Fitting a helical minibinder to a phage protein

A tryptophan juts from a helix near the start of the target, a phage protein from Gammaproteobacteria. Its broad ring marks one side of a site that also takes in small hydrophobic patches and loops rich in aspartate and glutamate.

Target sequence: MSPRQQDSWAQICLAAGLDPEKRLAARQAVLAHADALECTLYRPDENDLDAEEEDLGDARIVFTGPFQAPAQWSAQDREDYFGEIDPGSFVTALIECQADPASRDFFLADSGDFVAVVAASGEVQMFYLYDCSEDDDGLHCVLVREDEEL

The binder has 92 residues, four helices and an arginine-rich leading loop.

Starting sequence: RRRRRRFSREAVRLLRQRRRKFRERFGGSKEYEEIVKEMLKEVKENIDERSKSELSIALFALYLLAALINNKELRRMFWNELKELYLEFLKR

Predicted starting complex, target first:
């Protein structure tokens, strides 16, 4: 029997340049990662910064190091990206929410989110999700640490 | 409550502006918007023909495709529609 109907989703994803099974495996690797830390994501109101942020829920985060600007960026690209913010404040991470994709609680992290990370010490460290991009290896996030209040 | 650990409003506005300006130079998402619309329609029309595991994969793929949409309001609108679609599935 042909799996024709079951293959239609895979064909659509491949046409769009996605491999959802590889991406799902990348998600599971983050959730199971020995160095992963617990975090909670909050989504601020785009139109009213005084409004209470939406509590999106719990996630796991694996820090992957300081942000390294791509070598092909021009000096203008670096200026546009960093502005007057210290480049040393930018770090990279992979973030995956705890909830299953087929659940009401599922979310994807997005630029603009606040990320409250529980450090190994138990201290909560706040990050701003500045930028992110999806590929088959996961959701690659660029975070800005809240240095001024710590 | 951890409100004092938020970035200042001024810092958040600056970060939003920088990110938006950077992405305007490099971002385009028209084809992803149409792909997401068509795939969401297909999922809705065939929801009765899918197992839970097949739906889970399809929803995940649609979340990922919508994440490629550069317009933040639009991708979040699609994410909300995907949650509603899941809730419709649960009523079966």
């Amino acid at each position: 029997m042909s799996p024709r109907q079951q293959d239609s989703w895979a064909q659509i994803c491949l046409a769009a340049g996605l491999d959802p099974e590889k991406r799902l495996a990348a998600r599971q690797a983050v959730l199971a990662h020995a160095d992963a830390l617990e975090c909670t994501l909050y989504r601020p109101d785009e139109n009213d910064l005084d409004a209470e942020e939406e509590d999106l829920g719990d996630a796991r985060i694996v820090f992957t190091g300081p942000f390294q600007a791509p070598a092909q960026w021009s000096a203008q690209d670096r200026e546009d990206y960093f502005g007057e913010i210290d480049p040393g404040s930018f770090v990279t991470a992979l973030i995956e929410c705890q909830a299953d994709p087929a659940s009401r609680d599922f979310f994807l992290a997005d630029s603009g989110d606040f990320v409250a990370v529980v450090a190994a010490s138990g201290e909560v460290q706040m990050f701003y999700l500045y930028d992110c991009s999806e590929d088959d290896d996961g959701l690659h996030c660029v975070l800005v640490r809240e240095d001024e209040e710590l | 409550r951890r409100r004092r650990r938020r970035f200042s409003r001024e810092a958040v506005r600056l970060l939003r502006q920088r990110r938006r300006k950077f992405r305007e130079r490099f971002g385009g998402s028209k084809e992803y918007e149409e792909i997401v619309k068509e795939m969401l329609k297909e999922v809705k029309e065939n929801i009765d023909e899918r197992s839970k595991s097949e739906l889970s994969i399809a929803l995940f793929a649609l979340y990922l495709l919508a994440a490629l949409i550069n317009n933040k309001e639009l991708r979040r609108m699609f994410w909300n529609e995907l949650k509603e679609l899941y809730l419709e599935f649960l009523k079966r």

All structures and effects described here come from a structural model, so they are plausible predictions that no experiment has checked. Each mutant is built from, and compared with, the reference, meaning the best design so far.

What happens with K72Q, in the binder's fourth helix?

Prediction: a large loss. Binder K72 forms a salt bridge with target E46 and a hydrogen bond to the backbone of target S111. Glutamine can still donate hydrogen bonds but has no charge, and the model cannot place this mutant reliably. The positive charge probably matters here. The starting design remains the reference.

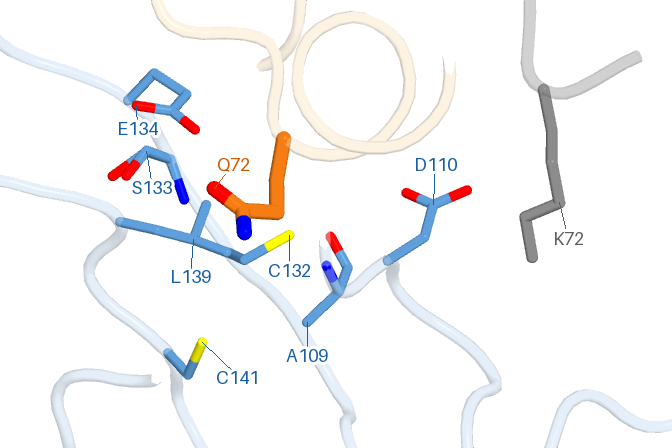
K72Q near target D110, C132 and E134, with the old side chain in gray, the new one in orange and target residues in blue. Each close-up shows one of several predicted models, with close polar atoms joined by dashes; the text counts only contacts that most of the models share.

How does R25N, in the first helix, fare?

Prediction: it is strongly disfavored by the calculation. Binder R25 pairs with both D77 and D80 on a target helix. Asparagine is neutral and much shorter, so it presumably cannot replace those salt bridges, and no dependable binding arrangement emerges. R25 stays.

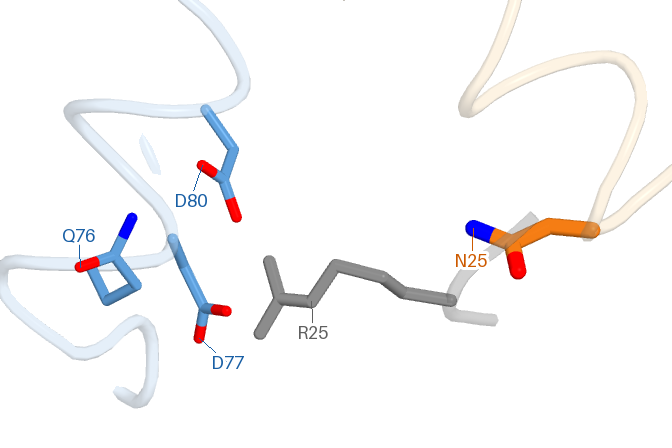
R25N beside target Q76, D77 and D80.

What does W79K do in the fourth helix?

Prediction: it is expected to weaken binding greatly. The ring of binder W79 rests against target L108 and D110. Lysine might seem a natural partner for the aspartate, but the mutant's position on the target becomes uncertain. A thin, charged chain is likely a poor cover for the leucine, and the tryptophan is kept.

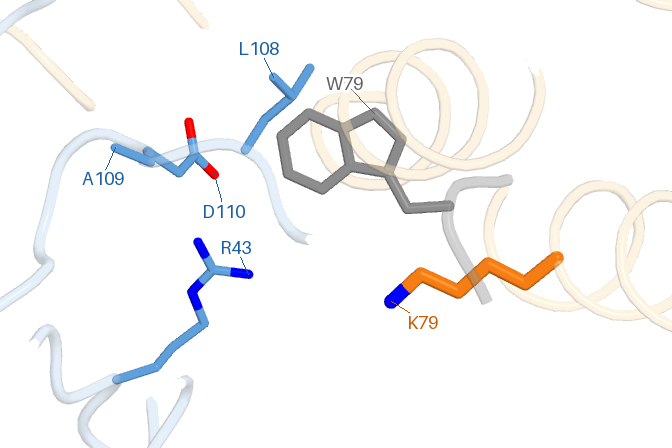
W79K with target R43, L108, A109 and D110.

What about E54Y, in the third helix?

Prediction: the change sharply destabilizes the modelled complex. Binder E54 only grazes target Q6, yet with tyrosine in its place the model finds no convincing way to dock the binder. The contacts do not explain this result, and the change is dropped.

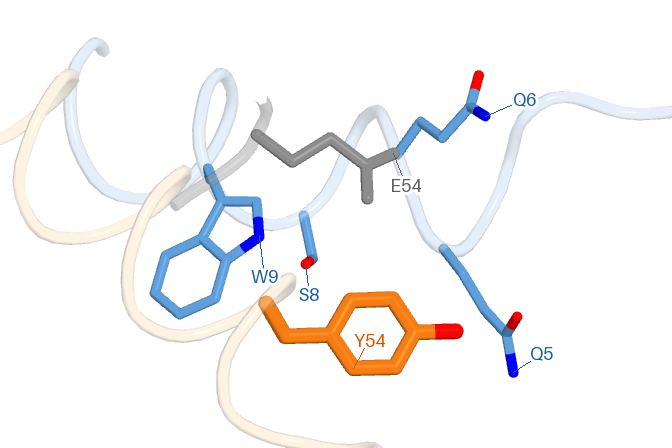
E54Y next to target Q5, Q6, S8 and W9.

How does the complex respond to L68R, also in the third helix?

Prediction: a gain. Binder L68 makes only glancing contact with target E134. Arginine lies against target L18 and E134, hydrogen bonds to the backbone of A16 and G17, and forms a salt bridge with D136. Its long stem and charged tip appear to suit a spot where a hydrophobic side chain meets carbonyls and acids. Nearby, binder L64 also picks up contact with target L18. This mutant becomes the reference.

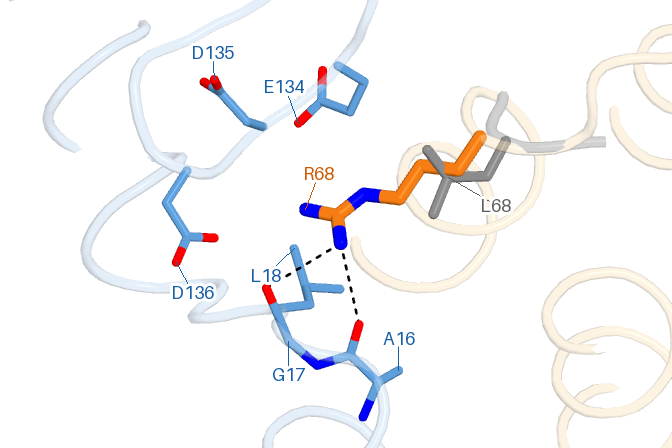
L68R among target A16, G17, L18, E134 and D136.

What follows from M39E/L65V/R68E, across the second and third helices?

Prediction: the combination is strongly deleterious, with no well-defined complex. In the reference, binder M39 and L65 sit against the hydrophobic target residues I12 and L18, respectively. The mutant puts a charge on the first contact, shortens the second, and places an acid at binder position 68, near target E134 and D136. Any of these could hurt, and their effects cannot be separated. None is retained.

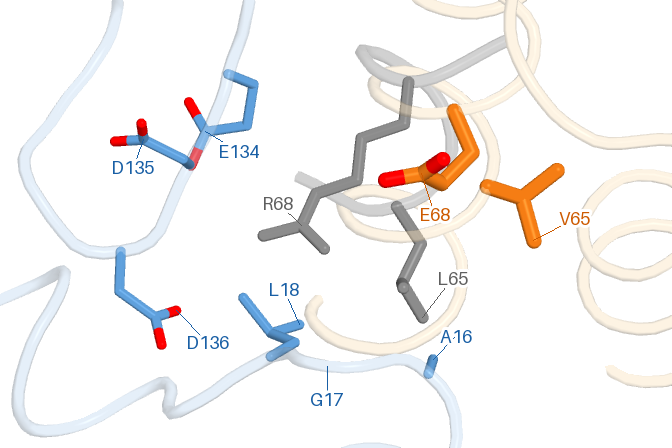
R68E and L65V with target A16, L18, E134 and D136.

Where does R16M, in the first helix, leave the design?

Prediction: the change is neutral. Binder R16 forms a salt bridge and a backbone hydrogen bond with target E46 and touches L49. Methionine keeps only the packing against E46. Binder R76 also loses its bridge to that glutamate, while binder K72 gains a hydrogen bond to target S111. Some salt bridges thus seem dispensable. With no clear gain, R16 remains.

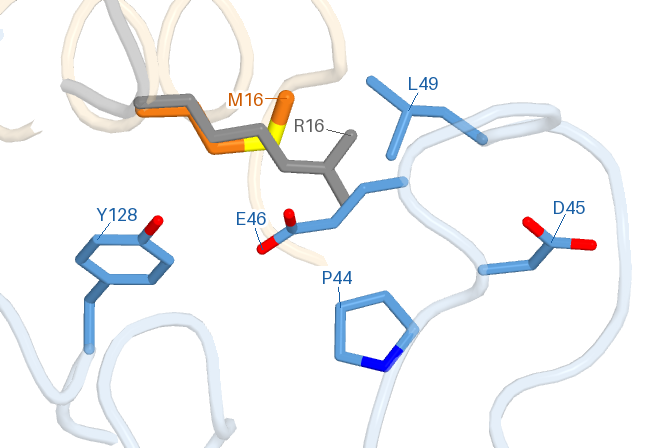
R16M alongside target D45, E46, L49 and Y128.

What is the effect of R5M, in the leading loop?

Prediction: computed binding is essentially unchanged. Binder R5 gives up a salt bridge with target E146, and methionine settles against target F114 and M126 instead. This looks like an even exchange of charge pairing for hydrophobic contact, and the reference stands.

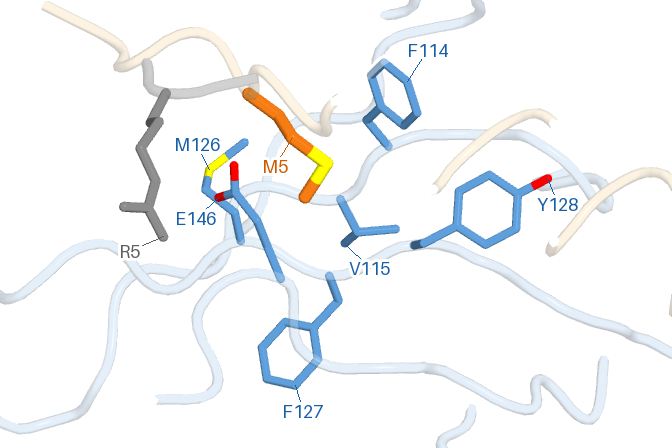
R5M near target F114, M126 and E146.

How does A67F play out in the third helix?

Prediction: the calculation strongly disfavors it. Binder A67 sits against target E134, whereas phenylalanine reaches target L108, C132 and L139. Contacts shift elsewhere too: binder R19 gains a hydrogen bond to the backbone of target Y130, but binder R68 loses touch with target L18, and binder R6 loses its bridge to target E53. The ring may be forcing a close-fitting region to readjust. Alanine is kept.

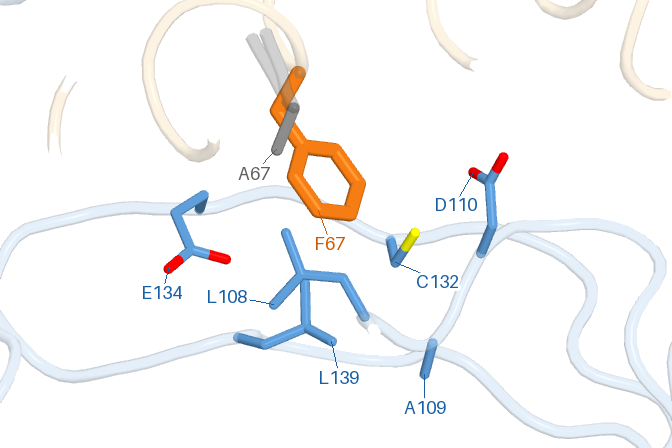
A67F among target L108, C132, E134 and L139.

And A67V, at the same position?

Prediction: a large loss, this time with no trustworthy placement of the binder. Valine is only modestly larger than the alanine that meets target E134, but it branches close to the backbone and is less comfortable in a helix. Together with the phenylalanine result, this suggests that binder position 67 needs to stay small, as it does in the reference.

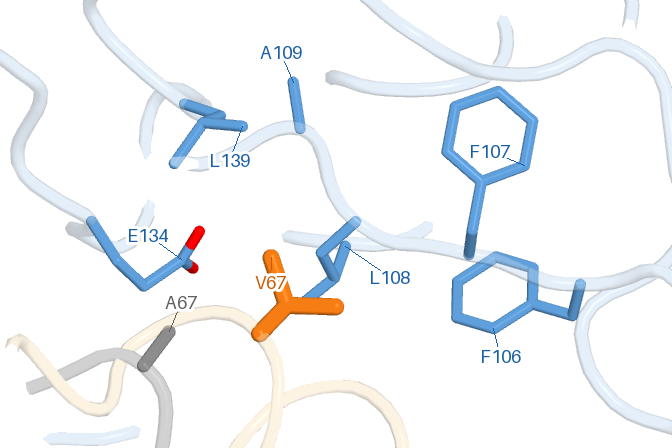
A67V with target F106, L108, E134 and L139.

What comes of R19F/R68Y/R75M, spread over the first, third and fourth helices?

Prediction: these changes are expected to destabilize the complex severely. Binder R19, R68 and R75 form salt bridges with target D131, D136 and D110, respectively. All the replacements are uncharged, and the model no longer settles on a binding mode. Lost charge pairing is a likely cause, though no single change can be blamed. The arginines stay.

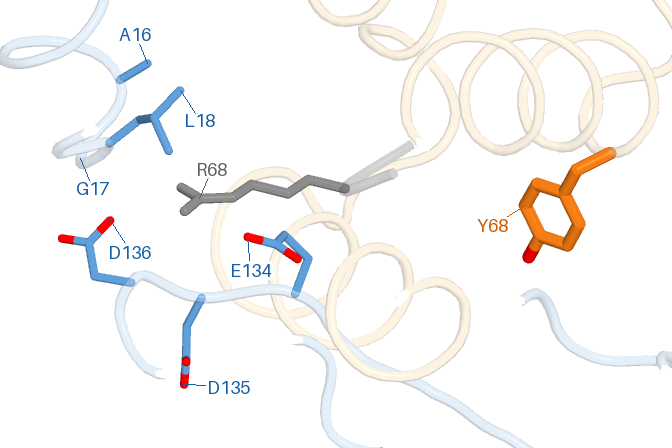
R68Y beside target G17, L18, E134 and D136.

What does the model make of Y32F, in the second helix?

Prediction: neither a gain nor a loss. Binder Y32 hydrogen bonds to the backbone of target A16. Phenylalanine lacks the hydroxyl but leans on the same residue, and binder A61 gains contact with target P20. The hydrogen bond appears optional when the ring remains. The reference keeps tyrosine.

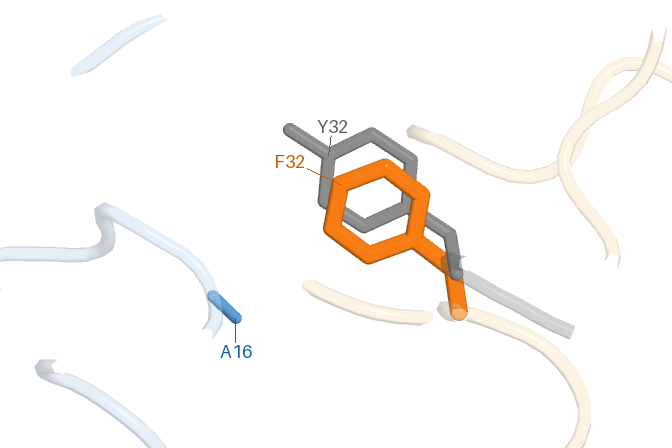
Y32F next to target A16.

How does F7L/L15K/R16Q fare, in the leading loop and first helix?

Prediction: the set is neutral overall. At binder position 7, leucine keeps contact with target F114 and E146 but loses M126, F127 and Y128. Binder K15 lies along target Y128 and Y130 as leucine did, probably using its hydrocarbon stem, and adds contact with I85 and a salt bridge to E146. Binder Q16 merely brushes target E46, L49 and Y128. Gains and losses may cancel, and the set is not adopted.

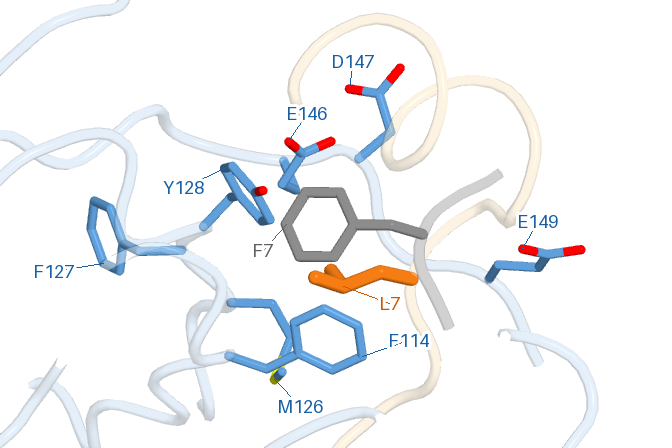
F7L with target F114, M126, F127, Y128 and E146.

What happens with R5M/L64V/L90E, in the leading loop and the third and fourth helices?

Prediction: the combination is expected to strengthen binding. Binder L90 has no consistent partner, whereas glutamate forms a salt bridge with target R104. Binder V64 keeps leucine's contacts with target L18, R23 and E134, and binder M5 trades the bridge to target E146 for faint contact. Elsewhere, binder S56 and L59 gain contacts with target D100 and A102, and binder R68 adds a bridge to target E134 while losing its hydrogen bond to A16.

The new pairing with R104 is an attractive explanation, especially as R5M alone is neutral, but L90E is never tested by itself. All three changes enter the new reference.

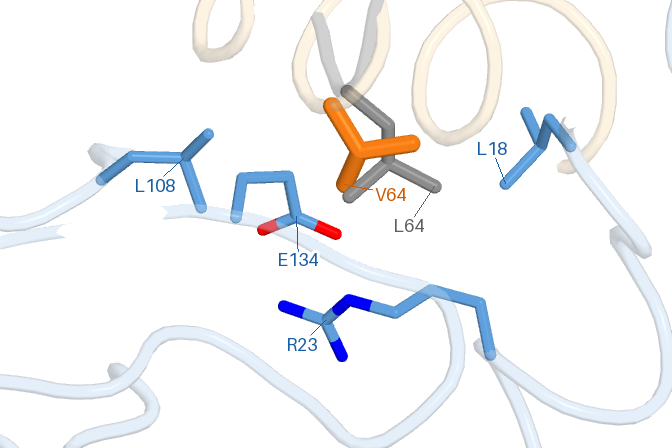
L64V among target L18, R23, L108 and E134.

What about F7V/I35L/V64S, in the leading loop and the second and third helices?

Prediction: the calculation neither favors nor disfavors it. Binder V7 touches target L150 in place of F127, Y128 and E146. Binder L35 meets target A16 just as isoleucine does. Binder S64 lets go of target L18 and R23 but hydrogen bonds to E134, while binder R16 and Y32 each lose a hydrogen bond to the target backbone. The changed positions seem fairly tolerant, at least in combination, and the reference is unchanged.

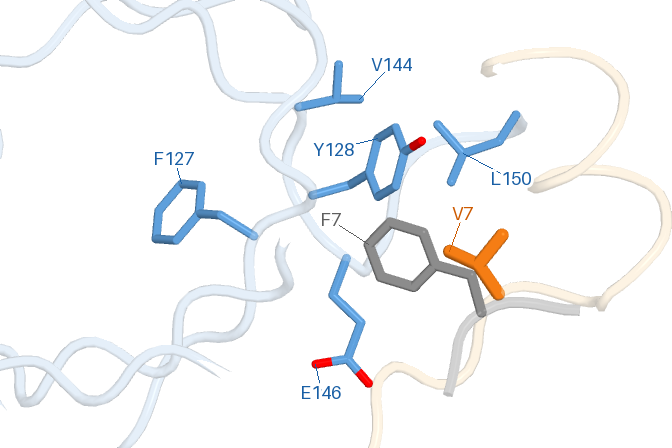
F7V near target F127, Y128, E146 and L150.

The best design overall is R5M/L64V/L68R/L90E, a large predicted gain over the start, with a confidently modelled interface.

Final sequence: RRRRMRFSREAVRLLRQRRRKFRERFGGSKEYEEIVKEMLKEVKENIDERSKSELSIALFALYVLAARINNKELRRMFWNELKELYLEFEKR

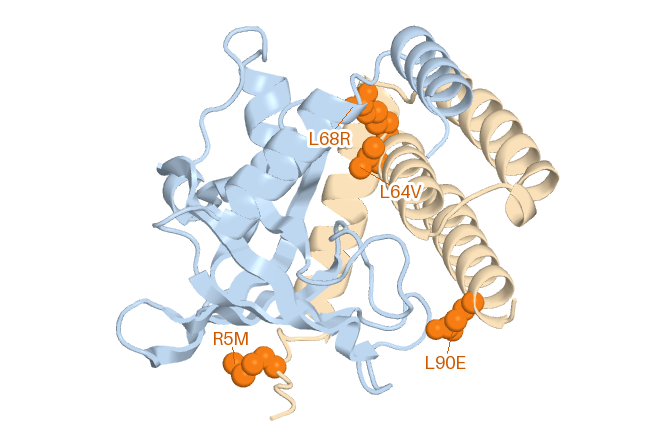
The whole final complex, with the target in pale blue, the binder in pale orange and side chains that differ from the start as orange spheres.

Against this target, the predictions favor long, positively charged side chains at particular acidic spots. The clearest cases are binder R25 facing target D77 and D80, binder K72 facing target E46, and binder R68 reaching target E134, D136 and the G17 backbone. Binder R19 and R75 fit the same pattern, and binder E90 supplies the opposite charge for target R104, though the evidence for these comes only from combined changes.

The calculation also prefers a broad aromatic ring at binder position 79, over target L108, and a small alanine at binder position 67. Other packing surrounds these points without being tested individually: binder M39, V43 and A58 against the target's prominent W9, binder F22 against target W73 and Y81, and binder F60 and Y63 against target F106. Binder positions 5, 16 and 32 accept the alternatives tried, as do 7, 15, 35 and 64 in combination.

The predictions argue against removing the charge at binder position 25 or 72, adding bulk at 67, or placing lysine at 79 or tyrosine at 54. They also disfavor stripping several interface arginines at once, and a combination that puts acids against the target's hydrophobic and acidic patches.